The target is a bacteriocin immunity protein from Enterococcaceae, a type of protein that protects a bacterium from its own antimicrobial peptide. The site is an almost entirely helical surface, and the binder is a nanobody of 121 residues.

Target sequence: MLDQRERSAQKIIHDLFNDLEKSKDSSFKDIQDVLMKVYQKLDDPKIEQAPLVNRLVNYISFTAITKKLKFSSMQNEWIMELSTIGRKAGLNGVYRSDYGDKNQF

Starting nanobody: QVQLVESGGGLVQAGGSLRLSCAASGFTFDEAFLYWYRQAPGKEREWVAAIASRGGYTRYADSVKGRFTISRDNAKNTVYLQMNSLKPEDTAVYYCNVKYFGSNGEGLNYWGQGTQVTVSA

Backbone model:
Amino acid sequence: MLDQRERSAQKIIHDLFNDLEKSKDSSFKDIQDVLMKVYQKLDDPKIEQAPLVNRLVNYISFTAITKKLKFSSMQNEWIMELSTIGRKAGLNGVYRSDYGDKNQF
Amino acid sequence: QVQLVESGGGLVQAGGSLRLSCAASGFTFDEAFLYWYRQAPGKEREWVAAIASRGGYTRYADSVKGRFTISRDNAKNTVYLQMNSLKPEDTAVYYCNVKYFGSNGEGLNYWGQGTQVTVSA
Repeated sequence: MLDQRERSAQKIIHDLFNDLEKSKDSSFKDIQDVLMKVYQKLDDPKIEQAPLVNRLVNYISFTAITKKLKFSSMQNEWIMELSTIGRKAGLNGVYRSDYGDKNQF
Repeated sequence: QVQLVESGGGLVQAGGSLRLSCAASGFTFDEAFLYWYRQAPGKEREWVAAIASRGGYTRYADSVKGRFTISRDNAKNTVYLQMNSLKPEDTAVYYCNVKYFGSNGEGLNYWGQGTQVTVSA
């Protein structure tokens, strides 16, 4: 009852999406598209959460750099929370070679 | 608690149109993503459409793009599915769905009881 629960990736993605939507800034459209796709995929219990979330964070970071997007302080905190969840996939893969590849979603 | 009640299903000839409604209660509607799914006899339930909390972002399954339109009225706590150019393969029970995140951060999926859509040749 008094225990705090860890935030789920879906909850963080939901909050990030809703906050981006409030801005009505179309420059975030590609990020919102990927956020919604990942949100829906995470309903499937067969999907490995950490690898998918790690790829999401890499996509967000790459897209923000190439499109010169700036996130609010709260949005950055949510992205860092997702990064922590994604790092649970371990260091076995080559994350950086997949940056910006929309086909992974 | 959370309740989703679908309506507007029925029998229609191919090429026709139907508008489904889903009345929602028991959660903060204007912060929730809403979905339509469908399930034909003998098949797995499949996603049809999604709409973001304020209606500014929508997504559709490839099989319905250009024919179906999801919309919402946050003042009425209602989500809609306008279905045009209906085909026999659209025959299914259509379900409204929400994932609600309580104060503890856990998400639970809620489903309506569904509304039958039958499209005759």

Numbering runs sequentially along each chain, with no antibody scheme applied. On the target, F17, M36 and Y39 form a largely hydrophobic patch, accompanied by polar residues such as Q10, H14, N18, E21, Q40 and D43. The nanobody meets them with all three of its binding loops, CDR1 to CDR3.

Structures and binding changes alike are computed rather than measured, reflecting how a prediction model rates each interface. Every mutant is made from, and compared with, the best design so far: the incumbent.

## Mutant 1: K99→R

In the K99→R mutant, predicted recognition of the target is far poorer than in the starting design. The CDR3 lysine hydrogen-bonds to target Q10 and forms a salt bridge with target D43, whereas arginine yields no reliable pose. The charge is unchanged, so the larger, flatter tip may be the trouble. K99 stays.

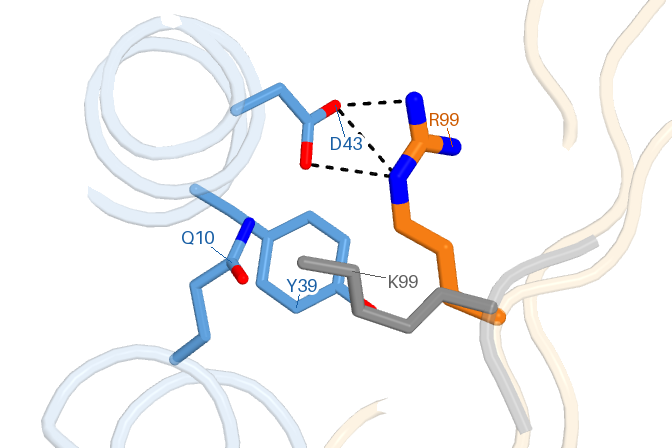
K99→R with target Q10, Y39 and D43, showing the old side chain in gray, the new one in orange and target residues in blue. These views use one predicted model apiece and draw its polar contacts as dashes; only those that persist from model to model count as bonds in the text.

## Mutant 2: F33→M

With F33→M, predicted binding goes down. In CDR1, F33 rests against target H14, F17, M36 and Y39. Methionine keeps most of these neighbors but loses M36, and a new hydrogen bond from binder S53 to target E21 apparently does not compensate. The flexible chain may cover the patch less well, and F33 is retained.

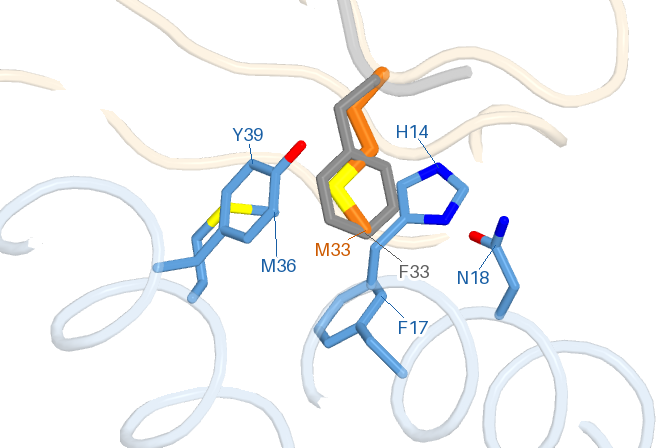
F33→M beside target H14, F17, M36 and Y39.

## Mutant 3: F33→Y

F33→Y pushes predicted binding sharply downward. Tyrosine adds only a hydroxyl to the ring lying on the target's hydrophobic patch, yet the nanobody can no longer be placed with confidence. There may be neither room nor a hydrogen-bonding partner for that polar tip. The mutation is dropped.

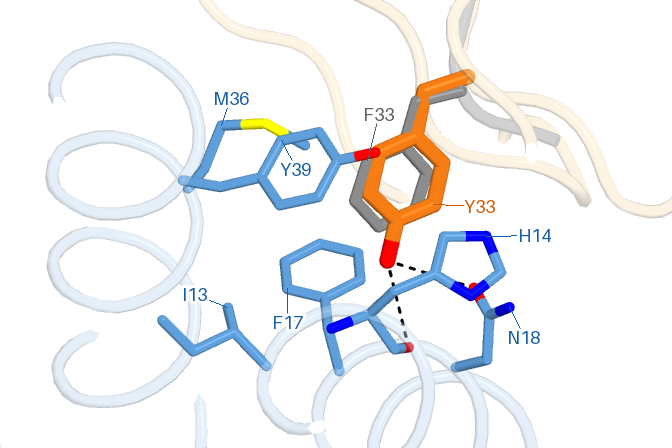
F33→Y among target I13, H14, F17, M36 and Y39.

## Mutant 4: F101→L

Upon F101→L, the complex is predicted to form far less readily. The CDR3 phenylalanine spans target Q10, K11, H14 and Y39, and with leucine no dependable arrangement emerges. Hydrophobicity alone seems insufficient here, perhaps because covering these residues takes a broad ring. The starting design remains the incumbent.

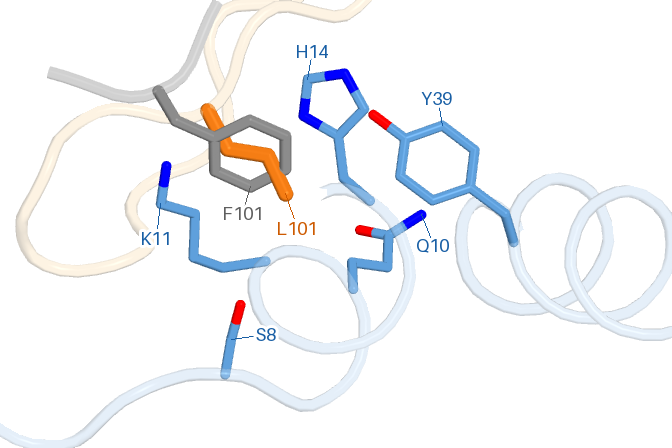
F101→L near target Q10, K11, H14 and Y39.

## Mutant 5: R54→P

In the R54→P mutant, modelled recognition is poorer than in the incumbent. R54, in CDR2, lies near a like charge on target K22, but it also packs against K22 and E21 and makes a backbone hydrogen bond to E21. Proline, which has no backbone NH to donate, only grazes E21, and binder S53 loses its bond to target N18. Those losses probably outweigh any relief from repulsion, and proline is not kept.

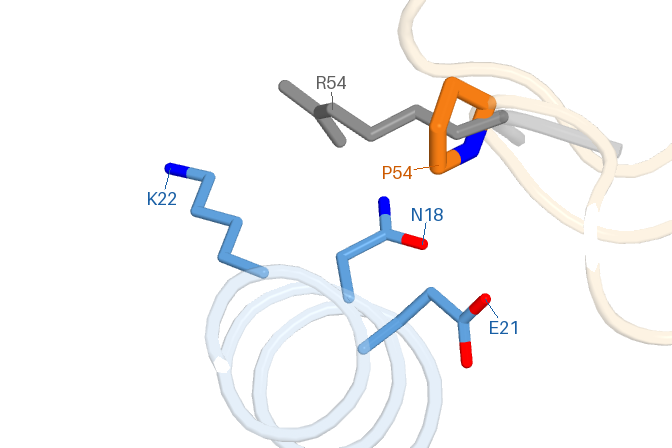
R54→P with target N18, E21 and K22.

## Mutant 6: A52→G

What happens to predicted binding with A52→G is that it goes up. The CDR2 alanine presses on target F17, while glycine only brushes F17 and E21. Elsewhere, binder S53 gains a hydrogen bond to target E21, and binder Y35 takes over from R59 against target M36. Removing the methyl group may let the loop settle more comfortably. This mutant becomes the incumbent.

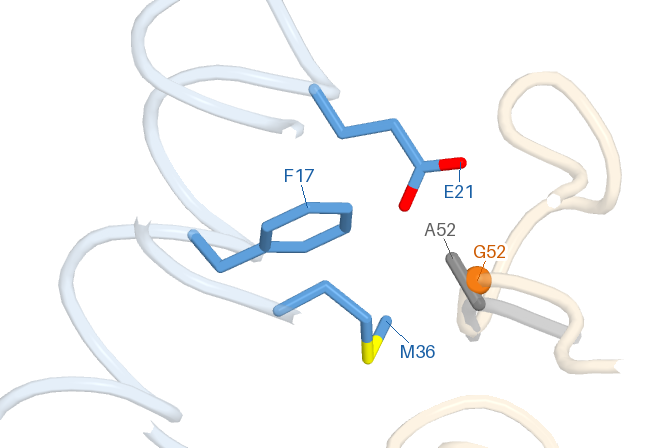
A52→G facing target F17, E21 and M36.

## Mutant 7: G105→R

Basically, G105→R sends computed binding a long way down. This CDR3 glycine sits at the fringe of the interface, skimming target S8 and K11. Arginine lies near the acidic target residues D3 and E6 but hardly engages them. These faint contacts do not explain so large a drop. G105 stays.

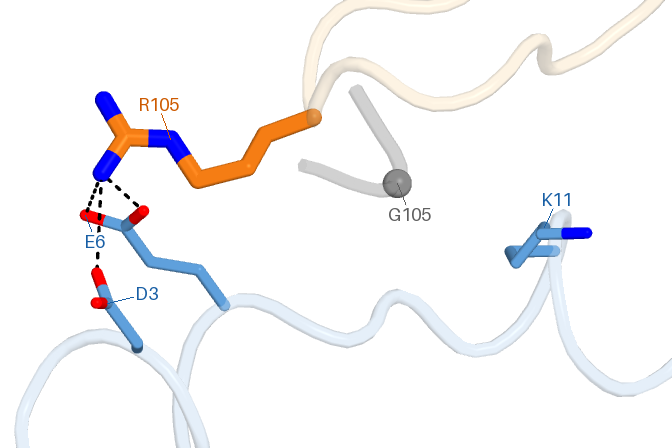
G105→R near target D3, E6 and K11.

## Mutant 8: E31→H

Upon E31→H, the complex is expected to form much less readily. In CDR1, E31 makes backbone hydrogen bonds to target H14 and N18, which histidine could in principle preserve. Yet the mutant has no trustworthy pose, and the contacts leave the reason open. The incumbent keeps E31.

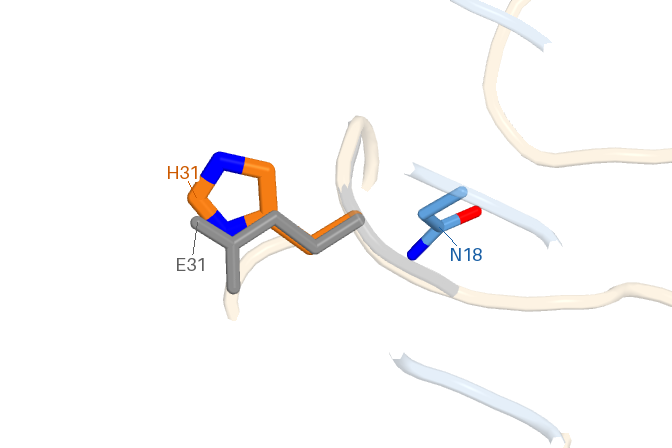
E31→H laid onto the incumbent's pose, with target N18.

## Mutant 9: F101→W

In the F101→W mutant, predicted recognition improves over the incumbent. Tryptophan retains the packing against target Q10, K11, H14 and Y39, extends it to S8, and adds a hydrogen bond to Y39. Its larger ring system and polar NH seem well suited to this partly polar surface, which also fits the poor result with the smaller leucine. W101 joins G52 in the new incumbent.

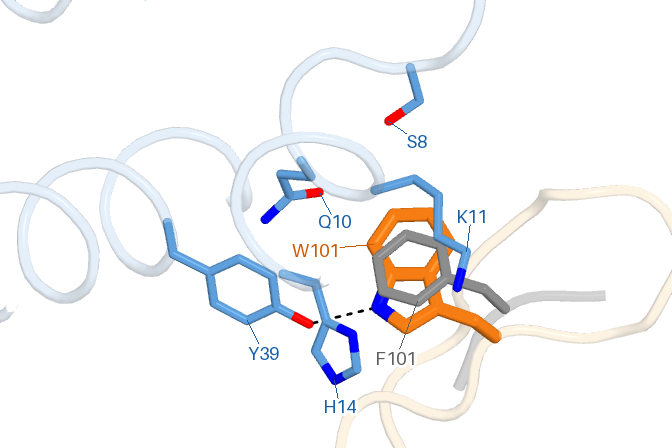
F101→W with target S8, Q10, K11, H14 and Y39.

## Mutant 10: F33→S

With F33→S, modelled binding falls steeply. A small polar side chain replaces the ring that covers target H14, F17, M36 and Y39, and no convincing complex results. Serine presumably leaves too much of the hydrophobic patch uncovered, and the incumbent stands.

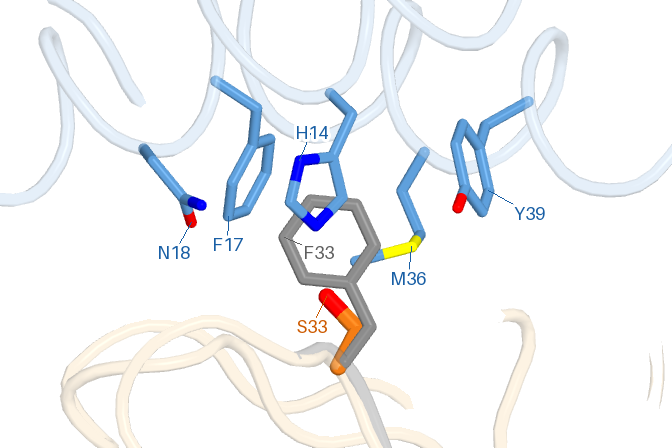
F33→S laid onto the incumbent's pose, beside target H14, F17, M36 and Y39.

## Mutant 11: S53→A, R54→L, G56→S, Y57→I

Together, S53→A, R54→L, G56→S and Y57→I push predicted binding upward. All lie in CDR2. A53 gives up serine's side-chain hydrogen bonds to target N18 and E21 but keeps the backbone bond to E21. L54 preserves arginine's backbone bond and packing without setting a positive charge beside target K22, while S56 adds a side-chain hydrogen bond and packing at target E21.

I57 stays against target F17, Q32 and M36, shedding tyrosine's contacts with E21, K29 and D33. Binder R59 replaces Y35 against target M36, coming near the like charge of target K37, and binder K99 loses its packing against target Q10. Less repulsion at K22 and a good fit around E21 may explain the gain, but no single mutation can be credited. All four are carried forward.

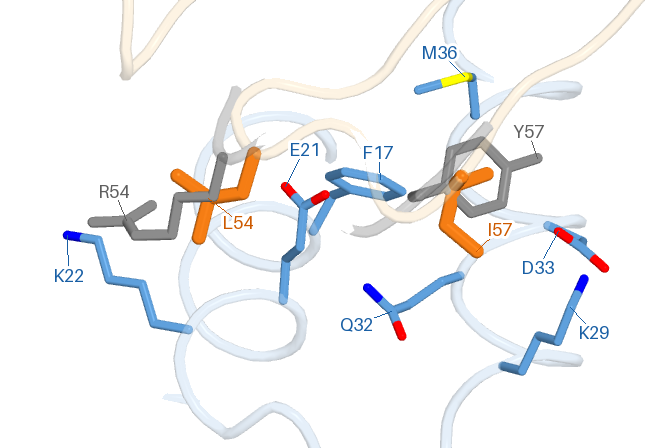
Y57→I and R54→L with target F17, E21, K22, Q32, D33 and M36.

## Mutant 12: Y35→D

Upon Y35→D, the complex is predicted to form about as readily as before. In the incumbent, this CDR1 tyrosine leans only on target Q40, and aspartate makes no lasting contact with the target. That packing seems to contribute little in this design. With nothing gained, Y35 stays.

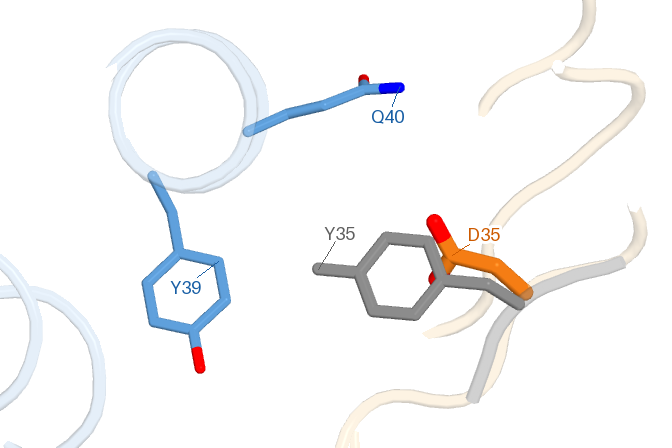
Y35→D near target Y39 and Q40.

## Mutant 13: F33→W, Y35→K, L54→H, S56→P

In the mutant combining F33→W, Y35→K, L54→H and S56→P, computed recognition is far poorer. In CDR1, W33 keeps the old packing and adds hydrogen bonds to target H14 and N18, while K35 trades target Q40 for a salt bridge with D43. In CDR2, H54 loses touch with target K22, and P56 forfeits serine's hydrogen bonds to target E21. The looser hold on E21 or crowding by tryptophan could be responsible, but the effects cannot be separated. None is kept.

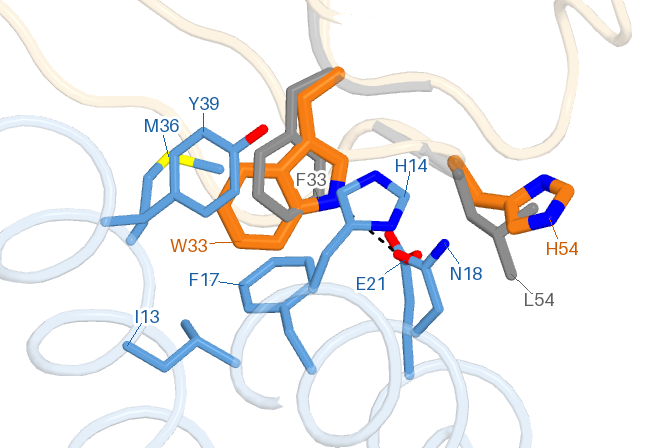
F33→W and L54→H with target H14, F17, N18, E21, M36 and Y39.

## Mutant 14: G52→H

What happens to expected binding with G52→H is that it drops sharply. Glycine sits just within reach of target F17, E21 and M36, and histidine leaves the nanobody without a credible pose. Since even alanine fares worse than glycine here, a ring probably does not fit. G52 remains.

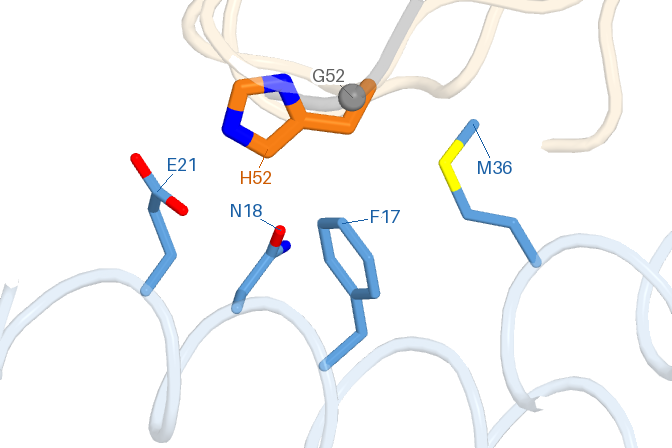
G52→H facing target F17, N18, E21 and M36.

## Mutant 15: I51→P

I51→P drives predicted binding far downward. This CDR2 isoleucine has only glancing contact with target M36, yet with proline the placement of the nanobody becomes uncertain. Lost contact hardly accounts for that, so proline may be distorting the backbone that leads into the loop. I51 is retained.

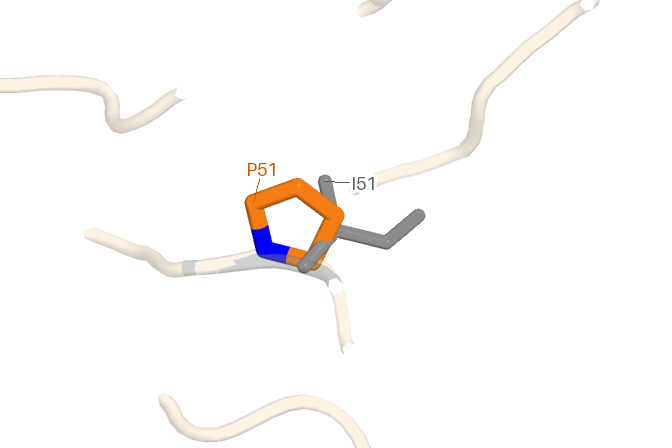
I51→P laid onto the incumbent's pose, with no target residue close enough to draw.

## Mutant 16: K99→Y

Upon K99→Y, the modelled complex forms much less readily. Tyrosine loses the hydrogen bond to target Q10 and the salt bridge with target D43, merely brushing those residues and Y39. The nanobody shifts, and its W101 comes away from target S8. Taken with the arginine result, this suggests that both lysine's charge and its slim shape matter. K99 stays.

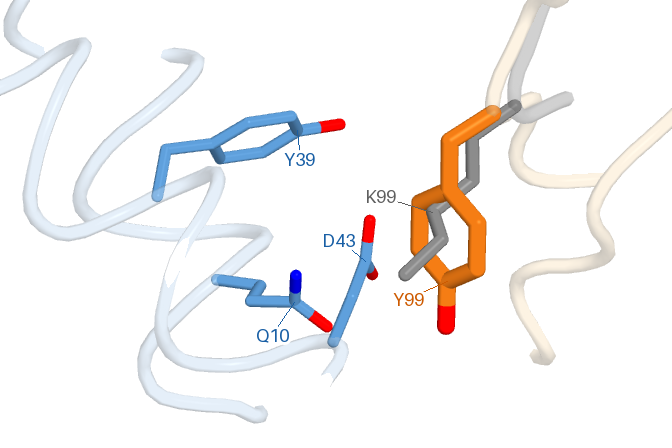
K99→Y with target Q10, Y39 and D43.

## Mutant 17: F33→L, Y35→L, I57→L, R59→K

In the mutant carrying F33→L, Y35→L, I57→L and R59→K, predicted recognition is far poorer than in the incumbent. L33 still covers the hydrophobic patch, but L35 lets go of target Q40, and L57 swaps target M36 for E21. K59 forms a salt bridge with target D33, near the like charge of K29, and lacks arginine's hydrogen bond to Q40.

Despite some new contacts elsewhere, binder E31 loses its backbone bond to target H14, and binder W101 loses its bond to target Y39 and its packing against S8. The changes spread across the interface, with no single mutation clearly to blame. The incumbent stands.

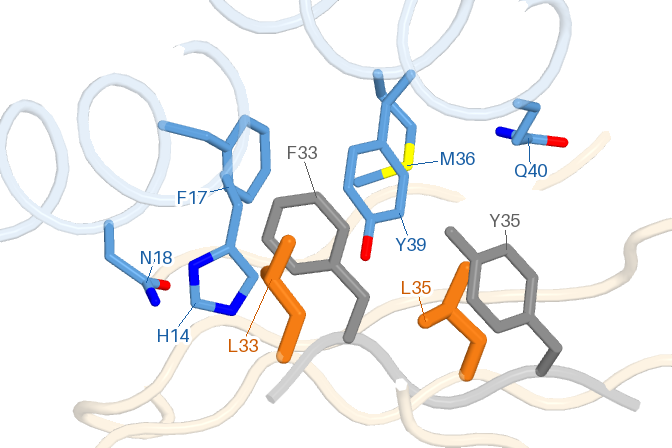
F33→L and Y35→L beside target H14, F17, M36, Y39 and Q40.

## Mutant 18: G52→N

With G52→N, computed binding goes down a long way. Asparagine makes firmer contact than glycine, lying against target F17 and M36 and hydrogen-bonding to E21. However, binder A53 and L54 lose their backbone bonds to target E21, and L54 leaves target K22. The added side chain seems to gain its contacts by displacing its neighbors, and glycine is kept.

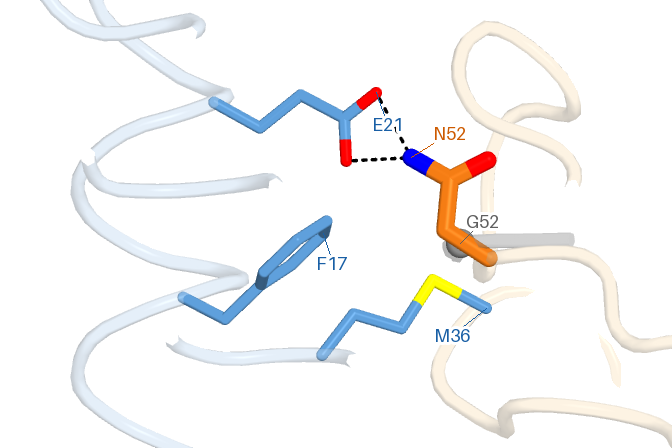
G52→N facing target F17, E21 and M36.

## Mutant 19: F33→L

On its own, F33→L leaves predicted binding about where it is. Leucine loses target H14 but holds F17, Y39 and, unlike methionine, M36. Binder Y35 and K99 gain packing against target Y39 and Q10 respectively, and binder Y37 hydrogen-bonds to target Q40. A ring thus appears optional here, and this mutation alone does not explain mutant 17. The incumbent keeps F33.

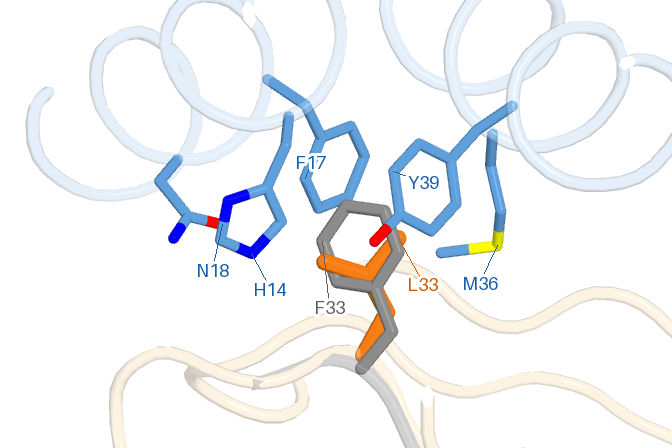
F33→L with target H14, F17, N18, M36 and Y39.

## The design and its target

The best design overall is mutant 11, which carries A52→G, S53→A, R54→L, G56→S, Y57→I and F101→W. It is predicted to bind far better than the starting nanobody, and its interface is modelled with confidence.

Final sequence: QVQLVESGGGLVQAGGSLRLSCAASGFTFDEAFLYWYRQAPGKEREWVAAIGALGSITRYADSVKGRFTISRDNAKNTVYLQMNSLKPEDTAVYYCNVKYWGSNGEGLNYWGQGTQVTVSA

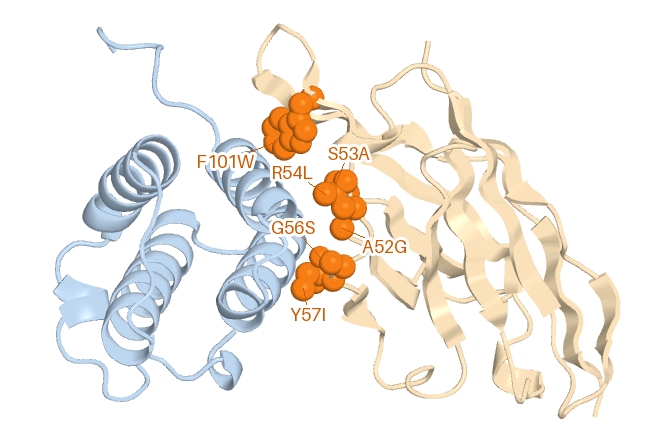
The whole final complex, with the target in pale blue, the binder in pale orange and side chains that differ from the start as orange spheres.

The predictions favor a binder that covers target F17, M36 and Y39 with well-fitting nonpolar side chains. At binder position 33, phenylalanine or leucine serves, methionine is poorer, and tyrosine and serine are far poorer. In CDR3, they favor a broad aromatic at 101, with tryptophan the best tried, and lysine at 99 to reach target Q10 and D43. Position 35 appears more forgiving.

In CDR2, the favored arrangement is glycine at 52, followed by a loop whose backbone hydrogen-bonds to target E21. Binder A53, L54, S56 and I57 suit this region as a set. The changes to avoid are added bulk at 52, proline at 51 or 54, histidine at 31 and arginine at 105. More broadly, the predictions argue against gaining new contacts at the cost of the loop's backbone bonds to target E21.